# An antibody Fv against a LytTR-type domain

The starting design is an antibody Fv directed at an HTH LytTR-type domain-containing protein from Sporanaerobium hydrogeniformans. The structures and effects described here are a model's predictions, unverified by measurement.

Target: MTTKNKQLQVAVSRILYADYQDRCVCIHLKDCTVPVSGSFATLCGLLGPYPQFQPCFKGVLVNLKEVRELGGDSLVLKNGERLPVSRRLQRQVQQQRLSLAEGSLRGEWL

Starting design: VH: EVQLVESGGGLVQPGGSLRLSCAASGFTFRRYALNWVRQAPGKGLEWVGFIGTKLFSYTTEYSTSVKGRFTISRDNSKNTLYLQMNSLRAEDTAVYYCARANNGSQLTFWGQGTLVTVSS VL: DIQMTQSPSSLSASVGDRVTITCRASSSVWTFHWYQQKPGKAPKLLIYDADELYSGVPSRFSGSGSGTDYTLTISSLQPEDFATYYCQQYKDGLITFGQGTKLEIK

The predicted pose of the binder on its target:
């Protein structure tokens, strides 16, 4: 348990997004995609302490620090990939992204 | 071991049509975006287009040089990528590669290529 | 479309030389990558996201740049490095390659 949490913390900065498709949970890293065992809900719970991770679409959890552009029904990652954004979640995604940007600006000025 | 094997190249007359295939193995095909890239003899690389995954509804994009004439499709049950080429021209003569994007736009794995020659 | 211009188009160098290849985009890009290609072979990824070394690529290769100007550097040229090098950009769903730089043995 403790060893798994340390490995997850080391990997967090490399995570672009996680998704659940066709009964398969995958973590998408900057240089590879890793299938994981366990439920998508469990993965979301493990990533919960990290405020950059936000649901954006059914079965999709995005790292907001990796977002280049946020549109009304999609977003673009810094690596150029597009992900869908549901109408229901769009406002929450925008608000959380703004919250992270405000924290980053304060950190830079301090 | 990731493998991509193109087939279907050959000689075709201008105005003709040809369909290329790319057989994939060694990875979960449906989870990756796939690209076609071509190279005319003695020339540089030219991107042809890509097709995305189910997550973004298999969206396709094409270079301006082929848009409207070429169609990219995939059959996830057969682990196969296709390129339908219509209204072929002499300048379409090239080796055609399929390539797998990893995460992002970098093309990490490439096939060996298949030669298409468009000549009278 | 964004056009990519590599410099030089070709060069001759000796084993052990430091080599620099540049690529200029006509406007800023989202992502940028470098490839190596040897005759009769498919290209191989060297550098992704401007400065990230791909797995298994020797550390003598490095990349730098942002915006419109990007550089590939080989710190000490080896015999296996004689090849053609391509830059690649991606923005708004479109990929463009540079015209290539052929690196030849002197």
């Amino acid at each position: 348990m403790t060893t798994k949490n340390k490995q997850l913390q080391v990997a967090v900065s490399r995570i672009l997004y996680a998704d659940y498709q066709d009964r398969c949970v995958c973590i998408h890293l900057k240089d590879c995609t890793v299938p994981v065992s366990g439920s998508f809900a469990t993965l979301c719970g493990l990533l919960g302490p990290y405020p950059q991770f936000q649901p954006c679409f059914k079965g999709v959890l995005v790292n907001l620090k990796e977002v280049r552009e946020l549109g009304g029904d999609s977003l673009v990652l810094k690596n150029g990939e597009r992900l869908p954004v549901s109408r229901r979640l769009q406002r929450q995604v925008q608000q959380q992204r703004l919250s992270l940007a405000e924290g980053s600006l304060r950190g830079e000025w301090l | 071991e990731v493998q991509l094997v193109e087939s279907g190249g050959g000689l075709v007359q201008p105005g003709g049509s040809l369909r290329l295939s790319c057989a994939a193995s060694g990875f979960t095909f449906r989870r990756y975006a796939l690209n076609w890239v071509r190279q005319a003899p003695g020339k540089g690389l030219e991107w042809v287009g890509f097709i995305g995954t189910k997550l973004f509804s298999y969206t396709t994009e094409y270079s301006t040089s082929v848009k409207g004439r070429f169609t990219i499709s995939r059959d996830n049950s057969k682990n196969t990528l296709y390129l339908q080429m219509n209204s072929l021209r002499a300048e379409d003569t090239a080796v055609y590669y399929c390539a797998r994007a990893n995460n992002g736009s970098q093309l990490t794995f490439w096939g060996q290529g298949t030669l298409v020659t468009v000549s009278s | 479309d964004i056009q990519m211009t590599q410099s030089p188009s070709s060069l001759s160098a000796s084993v052990g030389d430091r080599v620099t290849i540049t690529c200029r985009a006509s406007s800023s890009v989202w992502t940028f990558h470098w490839y190596q290609q040897k005759p009769g072979k498919a290209p191989k990824l060297l550098i992704y996201d401007a400065d990230e070394l791909y797995s298994g690529v020797p550390s003598r290769f490095s990349g730098s740049g942002s915006g419109t100007d990007y550089t590939l550097t080989i710190s000490s040229l080896q015999p296996e490095d004689f090849a053609t090098y391509y830059c690649q950009q991606y923005k708004d769903g479109l990929i463009t390659f540079g015209q290539g730089t052929k690196l030849e043995i002197k």

Numbering runs sequentially along each chain. Binder residues are marked heavy or light, and all others belong to the target.

The Fv sits across several target strands and their loops. Heavy Arg30 and Arg31 form salt bridges with Asp22 and Asp19, while heavy Leu55 and Phe56 gather around Pro84. In CDR-H3, heavy Asn102 and Asn103 hydrogen-bond to the stretch from Leu29 to Thr33. Light Trp30 lies against Arg68 and Val76, light Thr31 against Asn79 and light Tyr90 against Gly80, and light Asp92 pairs with Arg82. This design is the first running best.

## 1. Heavy 31 and light 48

In simulations of the complex, the variant with lysine in place of heavy Arg31 and histidine in place of light Tyr48 is predicted to bind far less favorably than the running best. The arginine pairs with Asp19, hydrogen-bonds to the Gln21 backbone and rests on Cys26, while the tyrosine only grazes Lys30 and Asp31. The variant has no reliable modelled position, so neither mutation can be singled out.

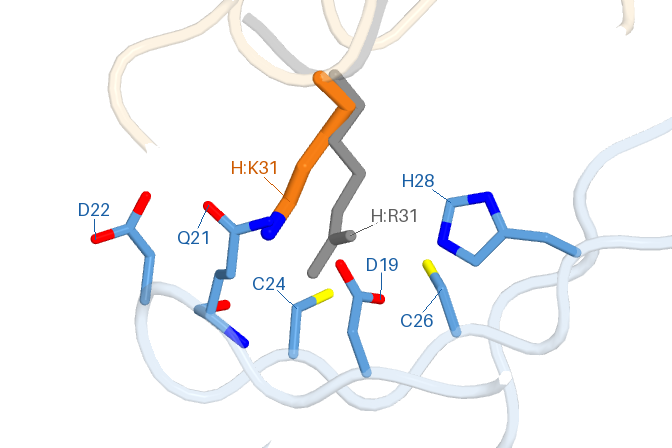
Lysine in place of heavy Arg31, overlaid on the earlier pose near Asp19, Gln21 and Cys26, with the old side chain gray, the new one orange and target residues blue. Each close-up shows one of several predicted models, with close polar atoms joined by dashes; the discussion ignores those that don't recur across predictions.

## 2. Heavy 104

With valine in place of heavy Gly104, predicted binding is on par with that of the running best. Valine rests on Glu81, which glycine only brushes. Nearby contacts rearrange, and heavy Asn103 loses hydrogen bonds to Cys32, Thr33 and Asn79, so gains and losses may cancel. Glycine stays.

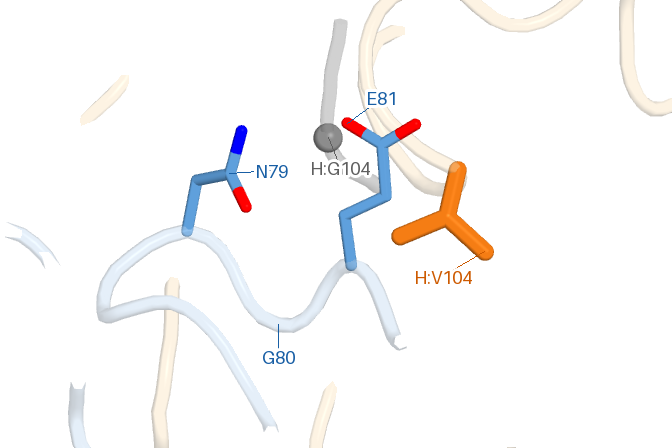
Valine in place of heavy Gly104, beside Asn79, Gly80 and Glu81.

## 3. Light 30

Tyrosine in place of light Trp30, versus the running best: the variant is predicted to bind much more weakly. Tyrosine keeps the contacts with Arg68 and Val76 and adds a hydrogen bond to Glu69, while heavy Phe56 leaves Ser74. These changes hardly explain so large a drop, though tryptophan's broader ring may cover this surface better.

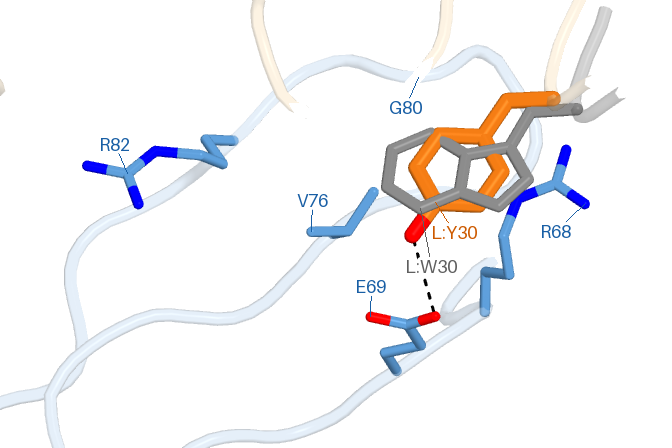
Tyrosine in place of light Trp30, near Arg68, Glu69 and Val76.

## 4. Light 93

Aspartate in place of light Gly93 is predicted to favor binding. Glycine has no lasting contact, whereas aspartate lies against Arg82 and takes over the salt bridge from light Asp92. Position 93 probably presents a negative charge to this arginine at a better angle or distance. The variant becomes the running best.

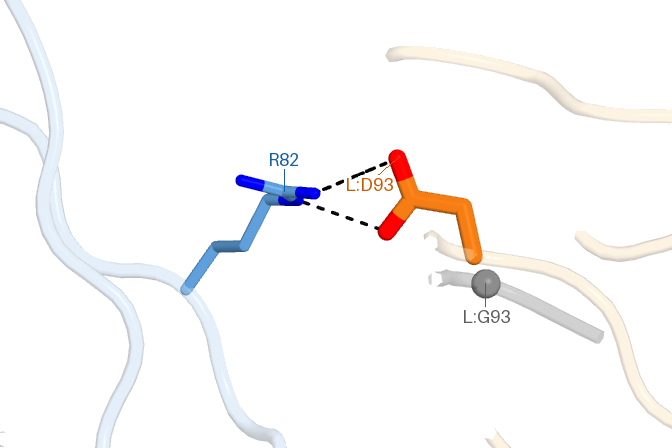
Aspartate in place of light Gly93, beside Arg82.

## 5. Heavy 30 and 102

With leucine in place of heavy Arg30 and arginine in place of heavy Asn102, affinity is estimated to be lower than that of the running best. Leucine touches Asp22 but cannot form a salt bridge. The new arginine keeps the bond to the Asp31 backbone, while heavy Asn103 loses its bonds to Leu29, Cys32 and Thr33. Either mutation could account for the decline.

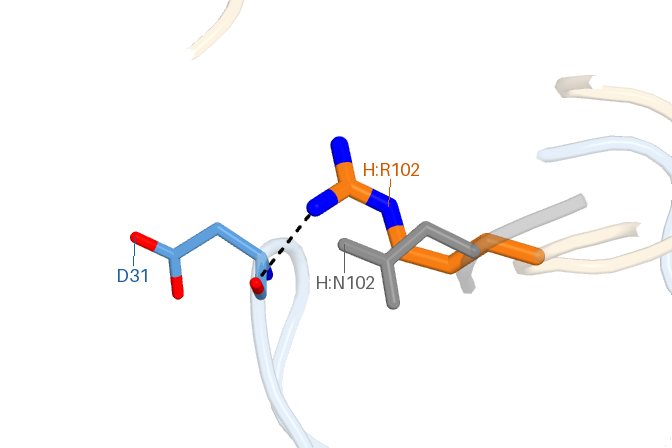
Arginine in place of heavy Asn102, beside Asp31.

## 6. Heavy 32, 104 and 105

In the modelled complex, the variant with tryptophan in place of heavy Tyr32 and alanines in place of heavy Gly104 and Ser105 is expected to bind far less favorably than the running best. Tryptophan settles on Thr33 and heavy Ala104 on Asn79, while position 105 loses a faint touch on Asn79. The contacts mostly increase and leave the result unexplained.

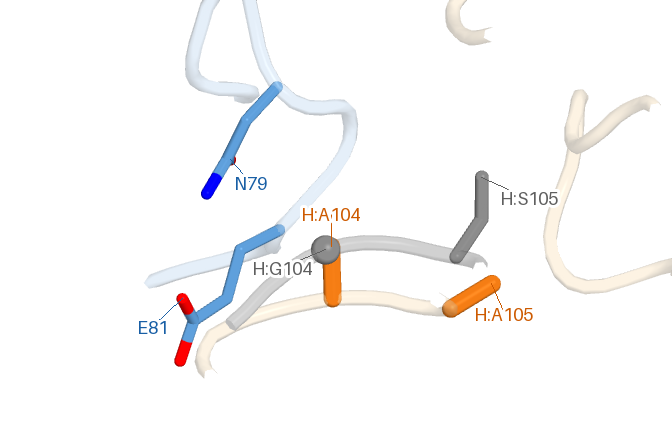
Alanines in place of heavy Gly104 and Ser105, near Asn79 and Glu81.

## 7. Heavy 102 and light 93

With histidine in place of heavy Asn102 and glycine in place of light Asp93, computed binding is much weaker than that of the running best. Histidine bonds to the backbone of Leu29 and Cys32 instead of Asp31, and heavy Asn103 loses Cys32 and Thr33. Glycine gives up the salt bridge to Arg82. Undoing that earlier gain probably contributes, and the histidine may add to the cost.

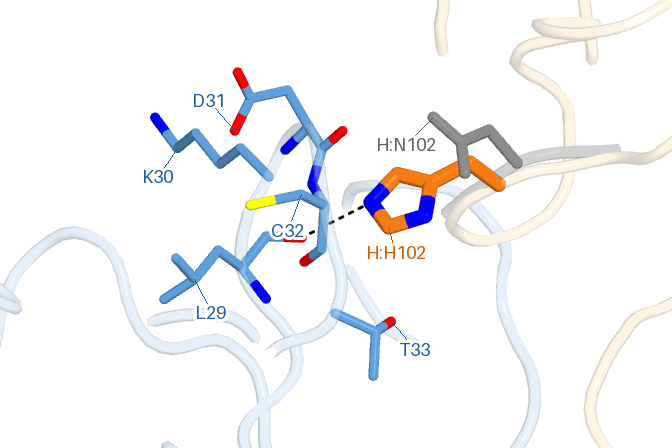
Histidine in place of heavy Asn102, along the stretch from Leu29 to Thr33.

## 8. Heavy 56 and light 90

Valine in place of heavy Phe56 with phenylalanine in place of light Tyr90, versus the running best: the variant is predicted to bind more tightly. Valine keeps Arg82 but gives up Ser74, Leu83 and Pro84. The light-chain ring stays on Gly80, without tyrosine's hydrogen bond to its backbone. Shrinking contacts do not explain the gain, and both mutations pass together into the new running best.

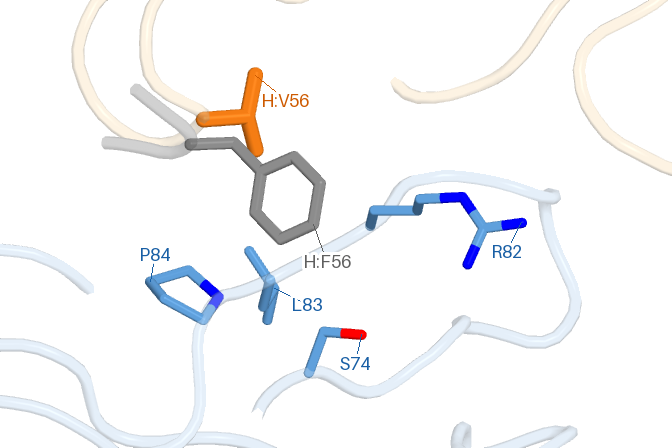
Valine in place of heavy Phe56, near Ser74, Arg82, Leu83 and Pro84.

## 9. Heavy 54, light 30 and light 93

Serine in place of heavy Lys54, with glutamates in place of light Trp30 and Asp93, is predicted to disfavor binding strongly. Serine gains a hydrogen bond to Gln21, and light Glu93 still pairs with Arg82. Light Glu30 forms a salt bridge with Arg68 but abandons Val76 and Gly80. Given the tyrosine result, losing tryptophan is a likely cause, although it is not isolated here.

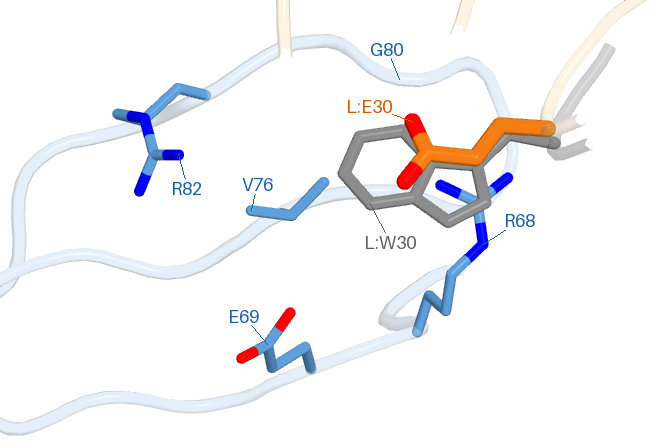
Glutamate in place of light Trp30, near Arg68, Val76 and Gly80.

## 10. Heavy 31, 102 and 104

With methionine in place of heavy Arg31, glutamine in place of heavy Asn102 and valine in place of heavy Gly104, estimated affinity is close to that of the running best. Methionine trades the Asp19 salt bridge for nonpolar contact with Cys24 and Cys26. Glutamine takes over heavy Asn103's bonds to Cys32 and Thr33, and valine rests on Glu81. The salt bridge thus seems dispensable in this combination. The running best is unchanged.

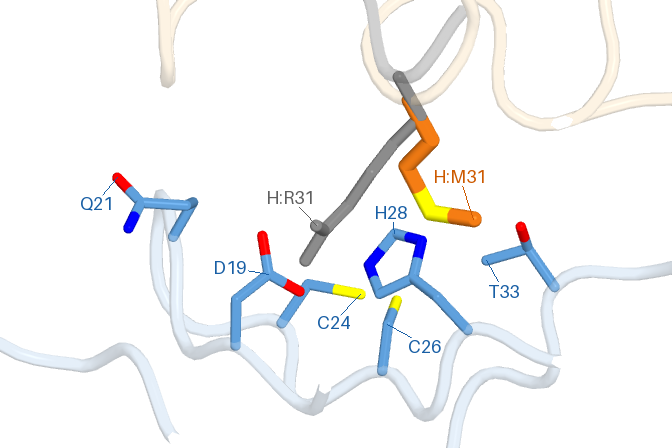
Methionine in place of heavy Arg31, near Asp19, Cys24 and Cys26.

## 11. Heavy 103

In simulations, the variant with tyrosine in place of heavy Asn103 is predicted to bind less favorably than the running best. Asparagine's hydrogen bonds to Leu29, Cys32, Thr33 and Asn79 give way to bonding and packing at Asp31 and Cys32. Heavy Asn102 also loses its bond to Asp31. The bulky ring may fit this loop less well than a small amide.

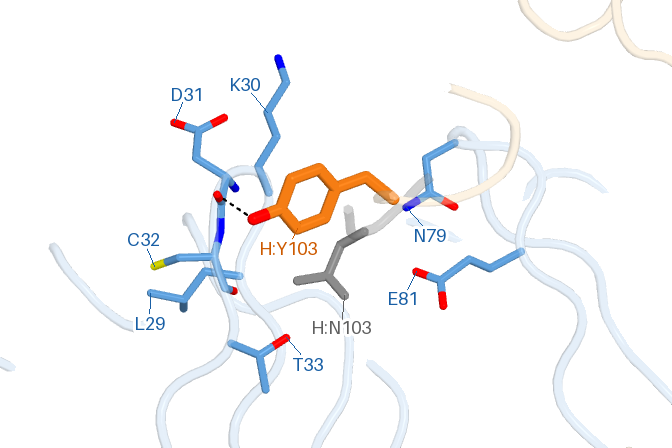
Tyrosine in place of heavy Asn103, near Leu29, Asp31, Cys32 and Thr33.

## 12. Heavy 103

With glutamine in place of heavy Asn103, predicted binding matches that of the running best. The longer amide preserves the bonds to Leu29, Cys32 and Thr33 and leans on Lys30 through Cys32, though the Asn79 bond goes. The amide group appears to matter more than its exact reach. Asparagine stays.

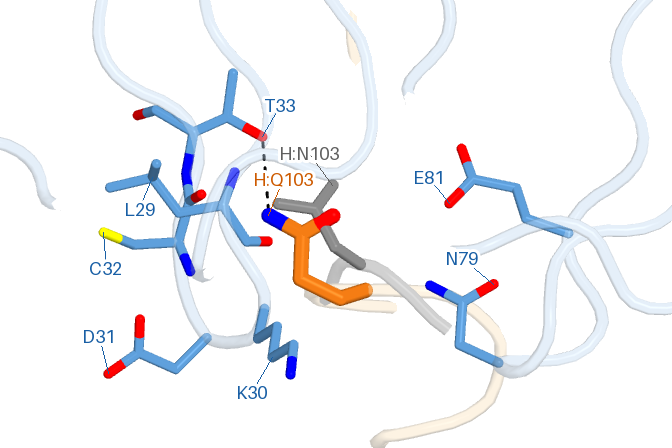
Glutamine in place of heavy Asn103, near Leu29, Cys32 and Thr33.

## 13. Heavy 104

Aspartate in place of heavy Gly104, versus the running best: the variant is expected to bind far more weakly. Glycine's backbone hydrogen bond to Glu81 is replaced by a carboxylate pressed against that acidic residue. Since valine is tolerated here, charge repulsion is a likelier cause than size.

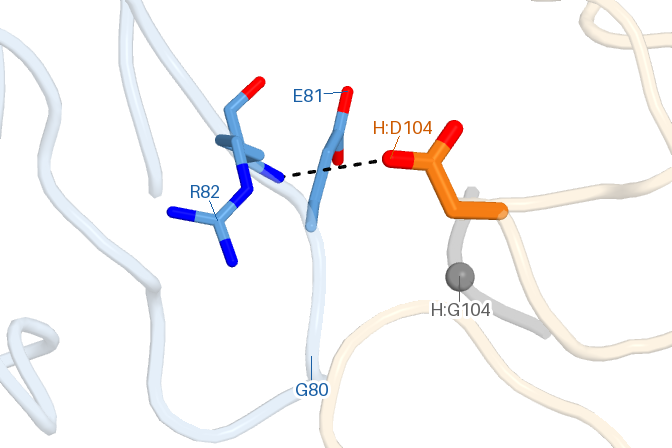
Aspartate in place of heavy Gly104, near Glu81 and Arg82, with the old binder overlaid on the new pose.

## 14. Heavy 104

Tyrosine in place of heavy Gly104 has a roughly neutral predicted influence on binding. The ring lies on Glu81, and the residue hydrogen-bonds to the Arg82 backbone. Heavy Asn102 gains contacts as heavy Asn103 loses bonds. There seems to be room for a large uncharged side chain, but no net benefit, and glycine stays.

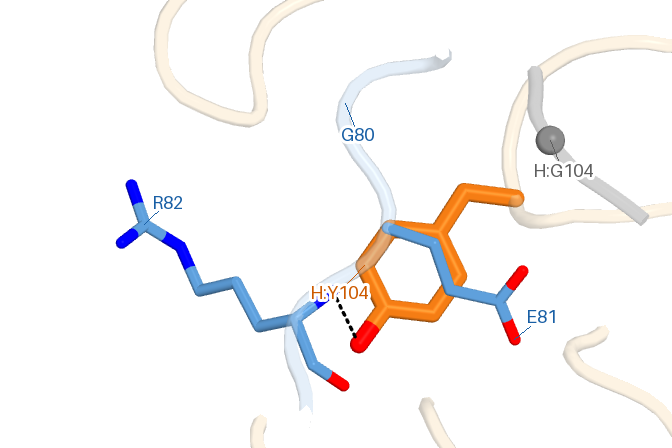
Tyrosine in place of heavy Gly104, near Glu81 and Arg82, with the old binder overlaid on the new pose.

## 15. Heavy 30, heavy 31 and light 90

With lysine in place of heavy Arg30, aspartate in place of heavy Arg31 and tyrosine in place of light Phe90, estimated affinity is far below that of the running best. Lysine scarcely reaches Asp22, and aspartate loses the hold on Asp19, Cys24 and Cys26. Tyrosine regains its bond to Gly80. Losing both salt bridges while adding an acid near an acidic patch plausibly explains the drop.

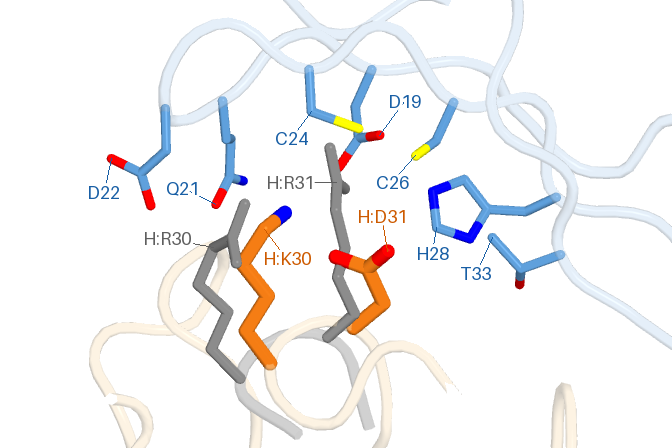
Lysine and aspartate in place of heavy Arg30 and Arg31, near Asp19, Asp22 and Cys26.

## 16. Heavy 32, 103 and 104

In simulations, the variant with tryptophan in place of heavy Tyr32, aspartate in place of heavy Asn103 and glutamate in place of heavy Gly104 is predicted to bind far less favorably than the running best. No dependable pose emerges, so explanations are tentative. Aspartate cannot donate asparagine's side-chain hydrogen bonds, and glutamate may repel Glu81. The tryptophan, replacing a faint touch on Thr33, could also contribute.

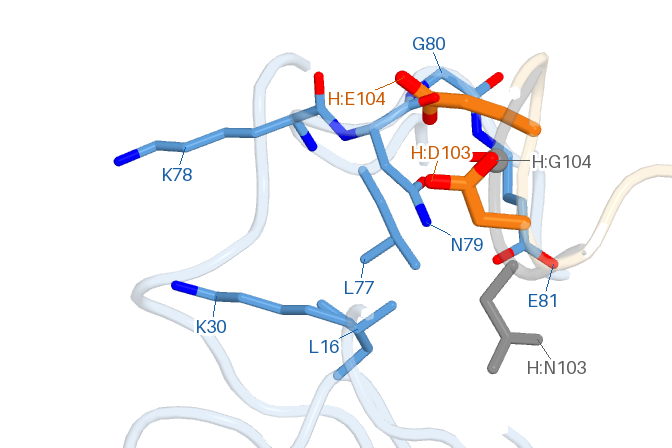
Aspartate and glutamate in place of heavy Asn103 and Gly104, overlaid on the earlier pose near Lys30, Asn79 and Glu81.

## 17. Light 90

With threonine in place of light Phe90, computed binding is on par with that of the running best. The smaller residue loses contact with Gly80, and light Asp93 stops packing against Arg82. The ring's contact apparently contributes little, though phenylalanine is retained.

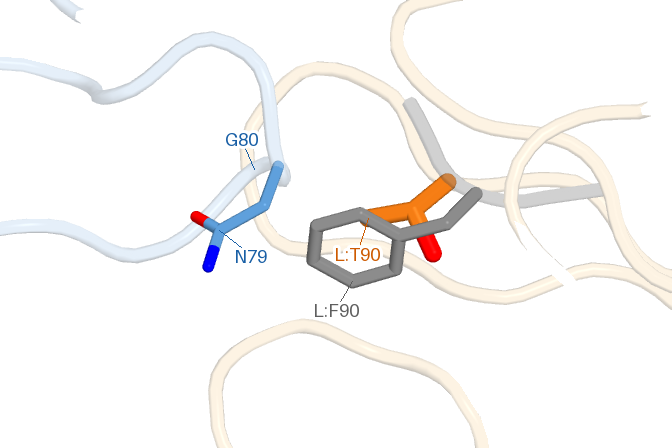
Threonine in place of light Phe90, near Asn79 and Gly80.

## 18. Heavy 106, light 31 and light 32

Methionine in place of heavy Gln106, valine in place of light Thr31 and leucine in place of light Phe32, versus the running best: the variant is predicted to bind more tightly. Methionine lies on Asp31, whereas glutamine only skims Lys30. Valine keeps threonine's contact with Asn79, and position 32 stays clear of the target. Heavy Asn103 loses its Asn79 bond but meets Leu16, and light Tyr48 settles on Asp31. Closer packing may explain the gain, though no single mutation can be credited. All three are carried forward.

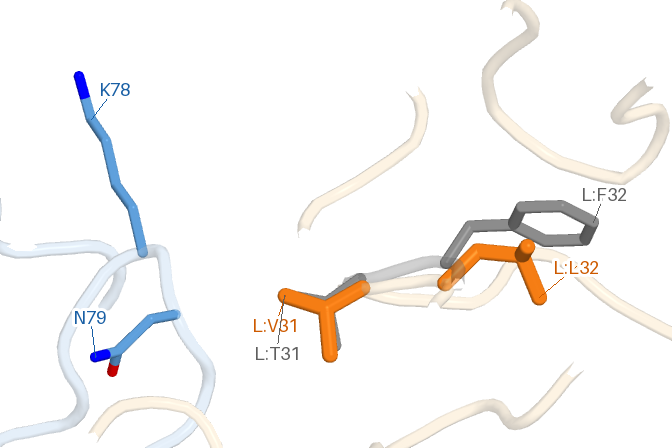
Valine and leucine in place of light Thr31 and Phe32, near Lys78 and Asn79.

## What the target wants from a binder

Variant 18 is the best overall, with a confidently modelled interface and predicted binding far stronger than at the start. It carries heavy Val56 and Met106 and light Val31, Leu32, Phe90 and Asp93.

Final design: VH: EVQLVESGGGLVQPGGSLRLSCAASGFTFRRYALNWVRQAPGKGLEWVGFIGTKLVSYTTEYSTSVKGRFTISRDNSKNTLYLQMNSLRAEDTAVYYCARANNGSMLTFWGQGTLVTVSS VL: DIQMTQSPSSLSASVGDRVTITCRASSSVWVLHWYQQKPGKAPKLLIYDADELYSGVPSRFSGSGSGTDYTLTISSLQPEDFATYYCQQFKDDLITFGQGTKLEIK

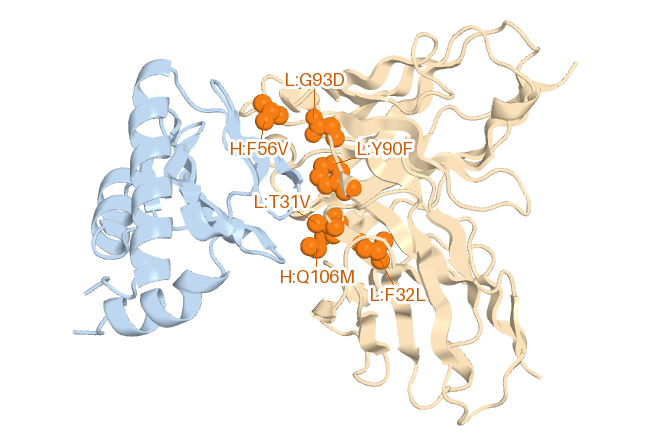
The final complex, with the target pale blue, the binder pale orange and side chains that differ from the start as orange spheres.

The predictions favor complementary charge at both ends of the site. Heavy Arg30, Arg31 and Lys54 meet Asp19 and Asp22, although methionine can serve at heavy 31 in one combination. Light Asp93 meets Arg82 and is the only gain traced to a single mutation.

Between these pairs, the predictions favor amides at heavy 102 and 103 to bond with the stretch from Leu29 to Thr33, and tryptophan at light 30 to cover Arg68, Val76 and Gly80. Heavy Leu55 and Met106 and light Val31 supply further nonpolar contact. Neither heavy 56 nor light 90 appears to need a ring, and heavy 104 accepts glycine, valine or tyrosine.

They argue against an acid at heavy 104, tyrosine at heavy 103 and replacing light Trp30. Acids at heavy 31 or 103 and tryptophan at heavy 32 are also suspect, though they appear only alongside other mutations. An added hydrogen bond or salt bridge does not by itself assure better predicted binding.